# Designing a nanobody against an Acetoanaerobium DUF3783 domain-containing protein

Target sequence: MEKIILYGLNDERTKQIHELLNNHGFENIKFISNEMSNCITGFLHDLDGYTPDRKDGVKAPEIEFMMISGFDGERINQLVSAFKTNQIERPVTSALTPSNKDWIFADLVNEVYEEHLYMTSQMNNQK

Starting nanobody (numbered sequentially, like the target): QVQLVESGGGLVQAGGSLRLSCAASGRTYRVYAMGWFRQAPGKERESVAAIGWYGGKTHYADSVKGRFTISRDNSKNTVYLQMNSLKPEDTAVYYCAASLSLSRDIQELYDYWGQGTQVTVSS

This is the structural model for those sequences.
Amino acid sequence: MEKIILYGLNDERTKQIHELLNNHGFENIKFISNEMSNCITGFLHDLDGYTPDRKDGVKAPEIEFMMISGFDGERINQLVSAFKTNQIERPVTSALTPSNKDWIFADLVNEVYEEHLYMTSQMNNQK
Amino acid sequence: QVQLVESGGGLVQAGGSLRLSCAASGRTYRVYAMGWFRQAPGKERESVAAIGWYGGKTHYADSVKGRFTISRDNSKNTVYLQMNSLKPEDTAVYYCAASLSLSRDIQELYDYWGQGTQVTVSS
Repeated sequence: MEKIILYGLNDERTKQIHELLNNHGFENIKFISNEMSNCITGFLHDLDGYTPDRKDGVKAPEIEFMMISGFDGERINQLVSAFKTNQIERPVTSALTPSNKDWIFADLVNEVYEEHLYMTSQMNNQK
Repeated sequence: QVQLVESGGGLVQAGGSLRLSCAASGRTYRVYAMGWFRQAPGKERESVAAIGWYGGKTHYADSVKGRFTISRDNSKNTVYLQMNSLKPEDTAVYYCAASLSLSRDIQELYDYWGQGTQVTVSS
């Protein structure tokens, strides 16, 4: 079963992307609030055996993030093409894997964010 | 929005070395990862190596680990693939690709692709 998890979108982007995805035959879409971002990733993807456990004190930054599960390569191509042909900027995207399904979702989002911060600091050689 | 140009392919004897280059231009500030993929005749394209555009974290296919090294020159927006101890099974068209995604080994999540450069390893 295909699933798309979206996080960090403002209202305009939410409407834009939701309409894009629906118009291109993508139906299982879940929008994650910051409040829900401290849940286990597998739970947010509705995987069997996961509970709504949360990690207290974890906050995700406000950046756009899209996570997908249950897609084959043809469907990933169609998803990417939908954004590209409609000139809609695609959020940073990750696929669900055996290893990341057990992560707190916010930790995945923070990894994306800190990669950008780390590289900017390294390029400037200032800390 | 991002343009990629590969160079450095060619014919080499088994056990030899080649260095591939991929120059990136355009709006590169949104790129998360650069990767090398390869496609041998009659086979599907496969991931070879990837590097984080900003942080330098690397990923390698098991078949090339220890023989290939991916690196980046920040000042030139260029990514390299150093290929050592080449084998005939490394013969393929090698593609440079850039991604706006974390999933570095999933070719469908790479948004920009070069035209490819041929590597031929003779026995």

All structures and binding changes here are computed by a model that judges each variant's interface, rather than measured.

## Candidate 1

What do G55T, S101A and S103T do? The binder's Gly55 backbone hydrogen-bonds to target Glu115, its Ser101 to target Arg90, and its Ser103 to the target's Ala95 backbone.

Prediction: Affinity is lower, and the starting design remains the current lead. The model cannot place this candidate reliably, so the cause is unclear.

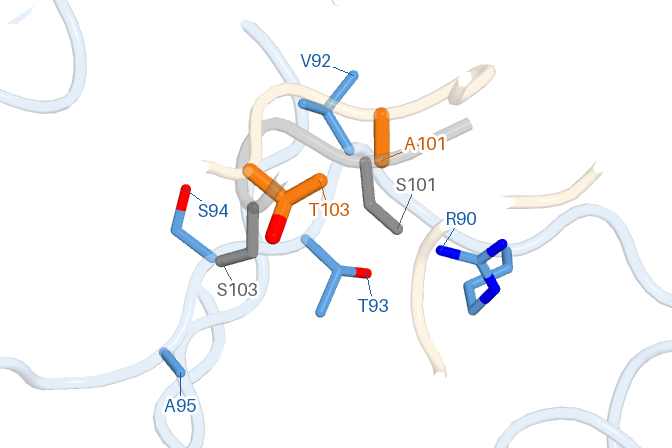
S101A and S103T near target Arg90, Thr93 and Ala95, with old side chains gray, new ones orange and target residues blue. In every panel, a dashed line is a polar contact in that particular model; the text follows the consensus of the predictions, so the two can differ.

## Candidate 2

How do Y54A and G55R fare in CDR2? The binder's Tyr54 rests against target Met119, and Gly55 bonds to target Glu115.

Prediction: Affinity is higher, making this the current lead. Ala54 lies against target Glu115 and Tyr118, while Arg55 forms salt bridges with target Glu111 and Glu114. A positive charge probably suits this acidic helix, though the substitutions are not tested separately.

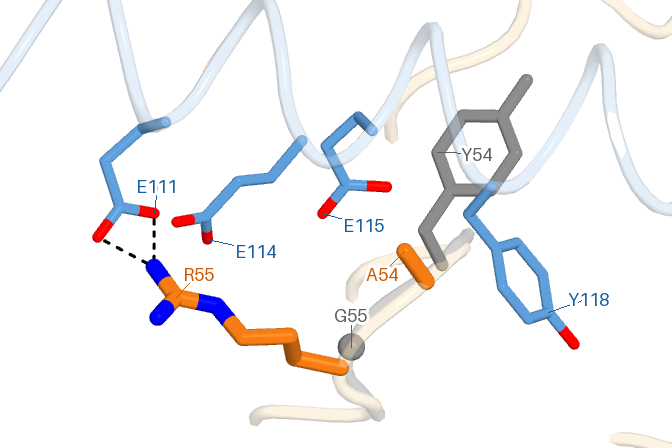
Y54A and G55R near target Glu111, Glu114, Glu115 and Tyr118, with the old binder laid onto the new pose.

## Candidate 3

What follows from S101H and S103W? These CDR3 serines meet target Thr93 and the Ala95 backbone, respectively.

Prediction: Affinity falls sharply, with no dependable pose. Bulky rings may crowd the target's strand.

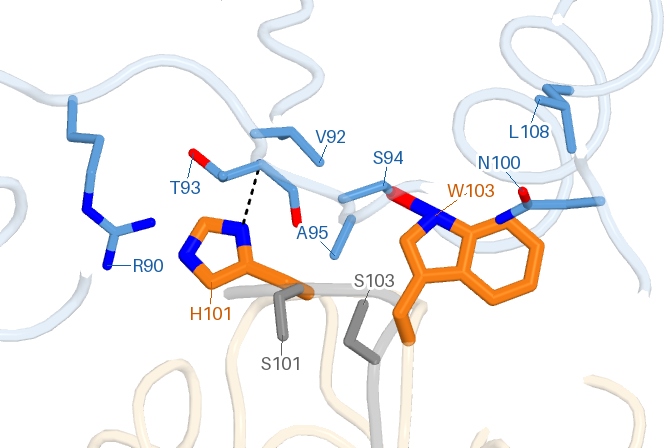
S101H and S103W beside target Thr93, Ser94 and Ala95.

## Candidate 4

What about L100N, L102R and S103D in CDR3? Leu100 only grazes the target. Leu102 pairs backbones with target Thr93 and touches Val112, while Ser103 bonds to the target's Ala95 backbone.

Prediction: This candidate has higher affinity and becomes the current lead. Asn100 hydrogen-bonds with target Arg90 and the Thr93 backbone. Arg102 keeps leucine's contacts and adds target Val92 and salt bridges to Glu111 and Glu115. Asp103 retains the Ala95 bond and nestles against target Ser94. Closer strand pairing and complementary charge probably share the credit.

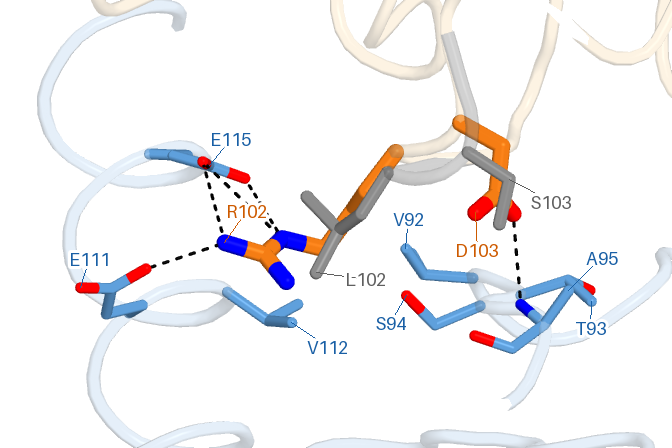
L102R and S103D among target Thr93, Ala95, Glu111 and Glu115.

## Candidate 5

How do R27Y, Y29F and L109Q change things? The binder's Arg27 forms a salt bridge with target Glu89, Tyr29 touches target Met123, and Leu109 contacts target Ile76 and Arg90.

Prediction: Affinity is far lower, and the placement is uncertain. Losing a charge pair or putting a polar group against Ile76 could each contribute.

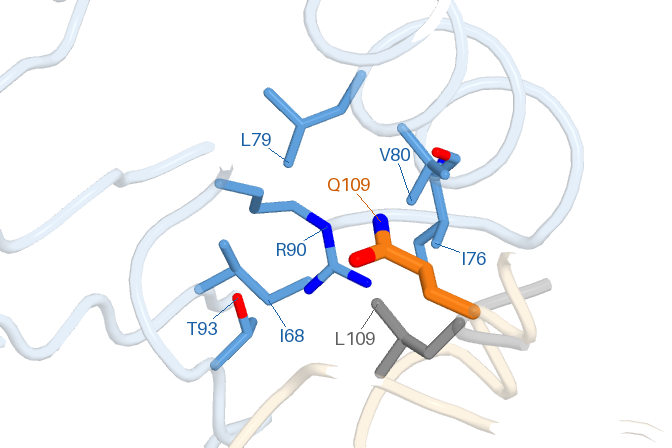
L109Q near target Ile76, Val80 and Arg90, with the variant laid onto the earlier pose.

## Candidate 6

What is the effect of Y29D, V31I and A54S? The binder's Tyr29 meets target Met123, Val31 brushes target Met119, and Ala54 lies against target Glu115 and Tyr118.

Prediction: Affinity is essentially unchanged, so the current lead stays. Asp29 only skims the methionines, while Ile31 and Ser54 keep their predecessors' contacts.

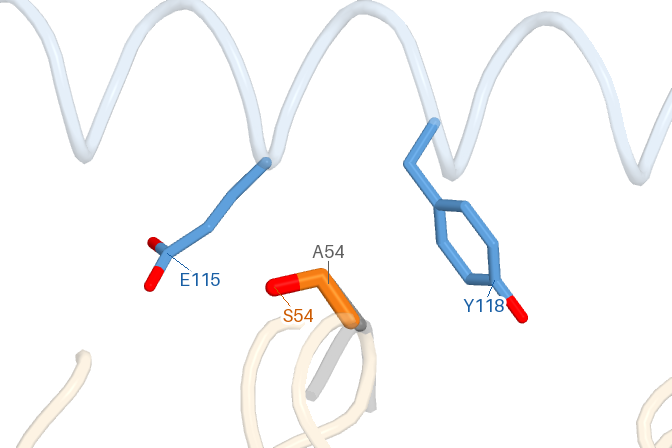
A54S beside target Glu115 and Tyr118.

## Candidate 7

Where do T28L, S101T and R102F take the design? Binder Thr28 has no lasting contact, Ser101 bonds to the target's Thr93 backbone, and Arg102 bridges to target Glu111 and Glu115.

Prediction: Affinity drops steeply. Leu28 grazes target Met119 and Thr101 keeps its hydrogen bond. Phe102 still pairs with target Thr93 but cannot form salt bridges, a plausible source of the loss.

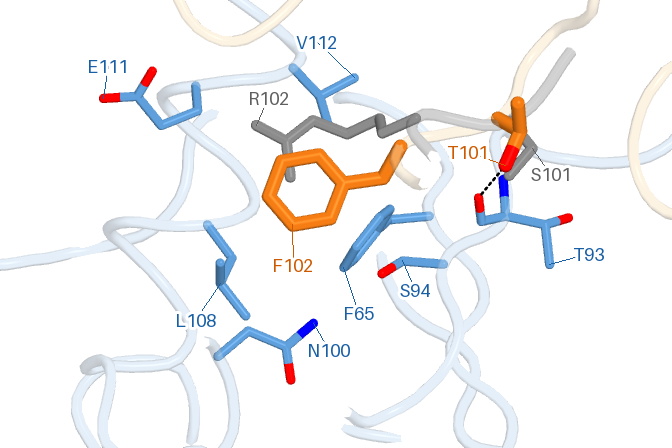
R102F and S101T near target Thr93, Glu111 and Val112.

## Candidate 8

What happens with S101G and D111R? The binder's Ser101 bonds to target Thr93, and its Asp111 forms a salt bridge with target Arg90 and a backbone hydrogen bond to Lys84.

Prediction: Much lower affinity results, without a trustworthy pose. The new arginine may be repelled by those basic residues, and glycine may loosen CDR3.

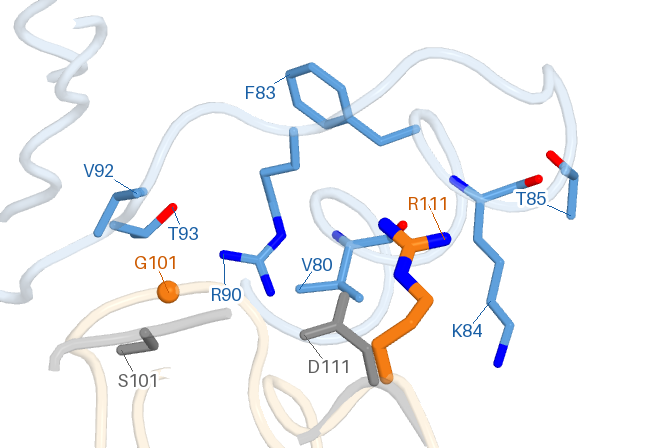
D111R and S101G near target Lys84, Arg90 and Thr93, with the variant laid onto the earlier pose.

## Candidate 9

What does R102W do alone? Binder Arg102 touches target Val92 and Val112, pairs with Thr93, and bridges to Glu111 and Glu115.

Prediction: Affinity is far lower. Trp102 keeps the backbone pairing and lies against the glutamates, but the salt bridges vanish, as do the bonds from binder Asn100 and Ser101 to target Thr93. Bulk apparently cannot replace charge here.

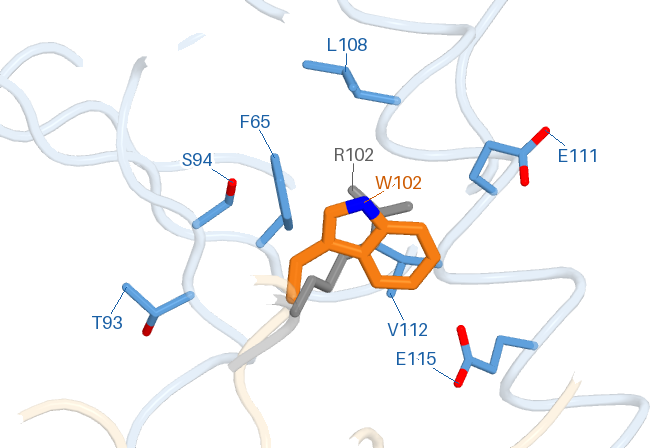
R102W among target Thr93, Glu111, Val112 and Glu115.

## Candidate 10

And R102G? This removes the binder side chain that spans the target's valines and glutamates.

Prediction: Again, affinity is much lower. Gly102 hardly reaches the target's strand, and binder Asn100 loses its bonds to target Arg90. Arginine seems to anchor the surrounding loop too.

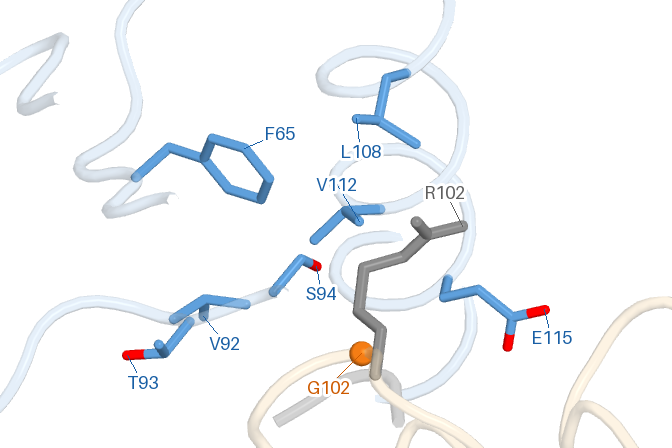
R102G near target Val92, Thr93, Val112 and Glu115.

## Candidate 11

How does A33V fare? This CDR1 alanine makes no consistent contact with the target.

Prediction: Affinity rises, and this becomes the current lead. Val33 makes no steady contact either, and binder Arg55 loses its salt bridge to target Glu111. The contacts do not explain the gain.

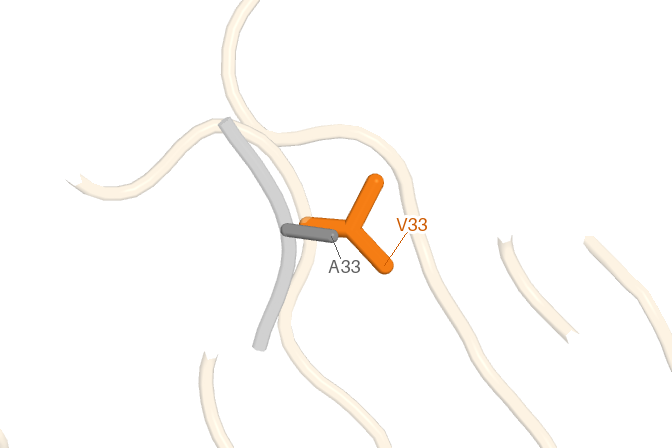
A33V, with no target residue close enough to draw.

## Candidate 12

What comes of N100L and L109V? Binder Asn100 hydrogen-bonds with target Arg90 and Thr93, and Leu109 leans on target Ile76.

Prediction: The candidate has far lower affinity and no reliable placement. Leucine lacks asparagine's hydrogen-bonding side chain, and valine may fall short of Ile76; either could matter.

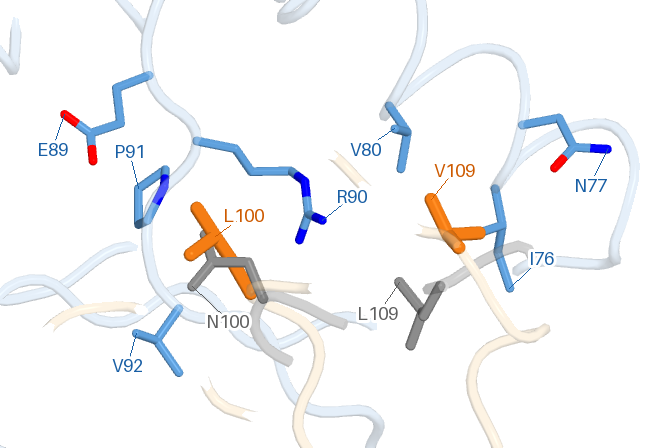
L109V and N100L near target Ile76, Val80 and Arg90.

## Candidate 13

What do Y29D and V31I do in the current lead? Binder Tyr29 touches target Met123, and Val31 brushes target Met119.

Prediction: Higher affinity makes this the current lead. Asp29 and Ile31 keep those contacts, and binder Arg102 gains a hydrogen bond to target Ser94, so the benefit may be indirect. Candidate 6 also carried this pair, but with Ser54 and without Val33, suggesting that context matters.

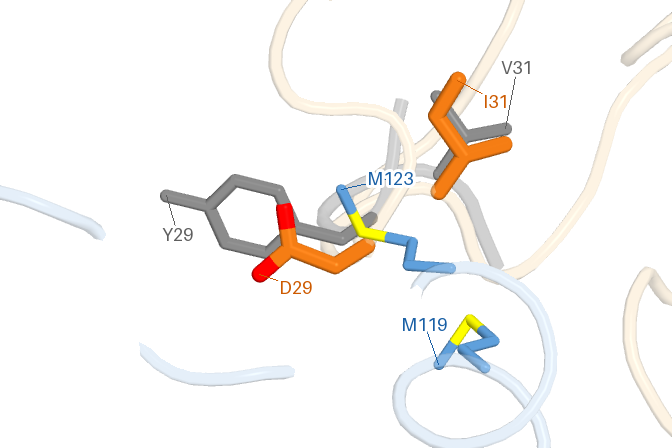
Y29D and V31I beside target Met119 and Met123.

## Candidate 14

How do R27Q, R55L and R102K compare? These binder arginines form salt bridges: Arg27 with target Glu89, Arg55 with Glu115, and Arg102 with Glu111 and Glu115.

Prediction: Affinity is much lower. Gln27 and Leu55 lose their salt bridges. Lys102 keeps its own but gives up target Val92 and Ser94. The lost charges probably matter, though lysine may contribute too.

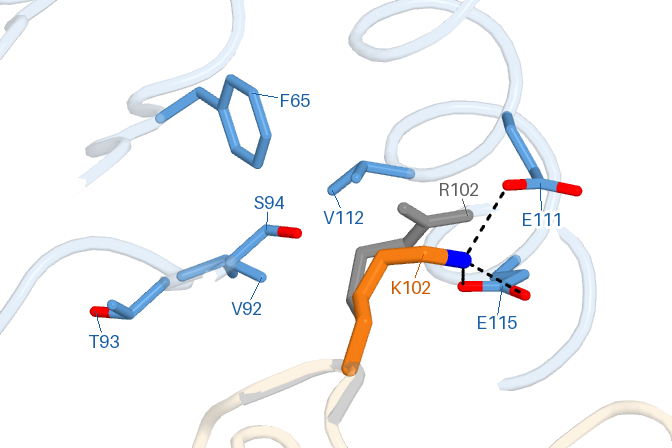
R102K near target Val92, Ser94, Glu111 and Glu115.

## Candidate 15

What about S99A and R104L? Neither CDR3 residue touches the target consistently.

Prediction: Affinity holds about level, and the current lead is kept. Neither new residue makes steady contact, and small gains and losses elsewhere may cancel.

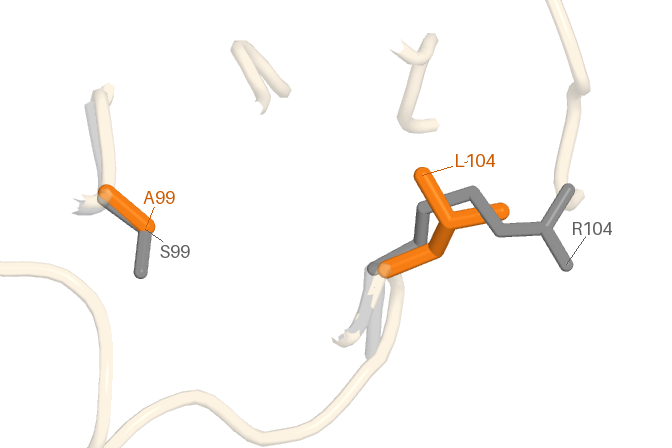
S99A and R104L, with no target residue close enough to draw.

## Candidate 16

What if S99A comes with Q107G? Binder Gln107, like Ser99, has no steady target partner.

Prediction: A large fall in affinity accompanies a shifted pose. The new residues still make no steady contact, and CDR1 loses interactions with target Glu89, Arg90 and Val92. Glycine may make CDR3 too flexible.

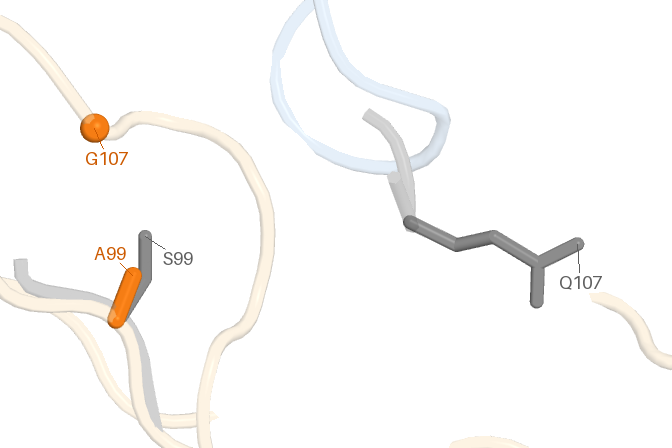
Q107G and S99A, with the old binder laid onto the new pose and no target residue close enough to draw.

## Candidate 17

What results from Y32K and D103S? Binder Tyr32 covers target Val92, Glu115 and Met119, while Asp103 sits against target Ser94 and bonds to Ala95.

Prediction: Affinity ends up far lower. Lys32 retains only Val92, Ser103 keeps only the Ala95 bond, and binder Arg55 loses its salt bridge to target Glu115. A poorer fit at either site may be responsible.

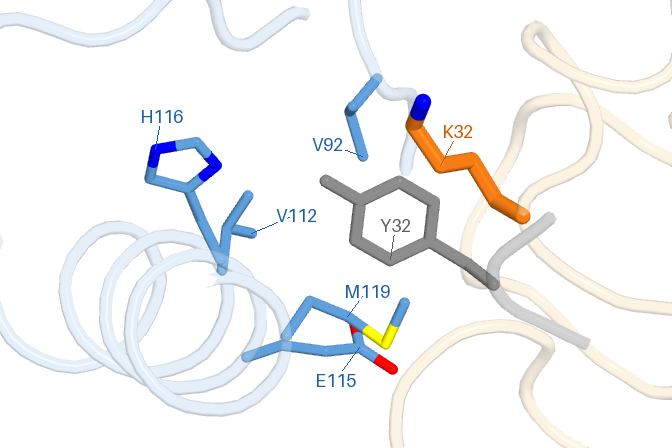
Y32K near target Val92, Glu115 and Met119.

## Candidate 18

What does S99A do by itself? Binder Ser99 has no persistent target contact.

Prediction: Affinity is lower. Ala99 makes no steady contact, but binder Arg55 loses its salt bridge to target Glu115 and Arg102 leaves target Val92. Serine may help shape the loop, an effect that R104L perhaps offsets in candidate 15.

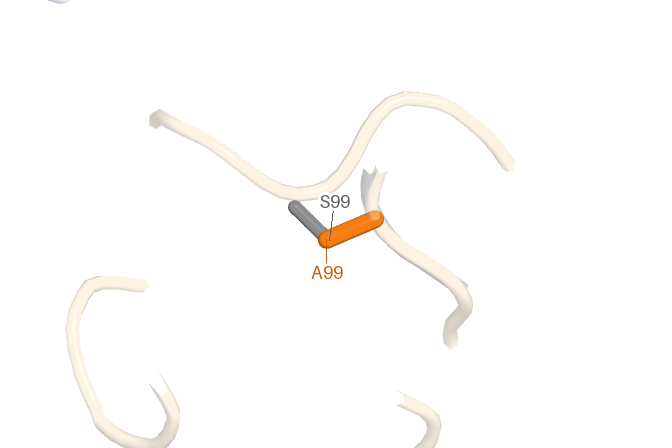
S99A, with no target residue close enough to draw.

## The final design

Candidate 13 is the best overall, with a confidently modelled interface and far higher predicted affinity than the start. It carries Y29D, V31I, A33V, Y54A, G55R, L100N, L102R and S103D.

Final sequence: QVQLVESGGGLVQAGGSLRLSCAASGRTDRIYVMGWFRQAPGKERESVAAIGWARGKTHYADSVKGRFTISRDNSKNTVYLQMNSLKPEDTAVYYCAASNSRDRDIQELYDYWGQGTQVTVSS

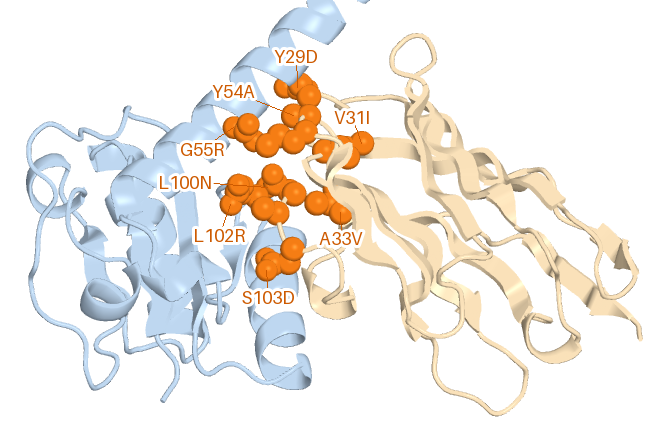
The final complex, with the target pale blue, the binder pale orange and side chains that differ from the start as orange spheres.

## What this target wants

The predictions favor a CDR3 that hydrogen-bonds along target residues Arg90 to Ala95, using binder Asn100, a small Ser101, Arg102 and Asp103. Arg102 has the clearest support: its long, positive side chain passes the target's valines and reaches Glu111 and Glu115, and replacing it with tryptophan or glycine alone is very costly.

Evidence for the surrounding contacts comes from combined substitutions. It favors positive binder residues at 55, facing the acidic helix, and at 27, facing target Glu89, with a negative Asp111 opposite target Arg90. It also favors aromatic Tyr32 over target Val92 and Met119, a small residue at 54, and hydrophobic Leu109 against target Ile76.

The predictions disfavor removing or reversing these charges, putting rings at binder positions 101 to 103, and introducing glycine into CDR3. They also favor Val33 and Ser99, so residues without steady target contacts should not be assumed free to change.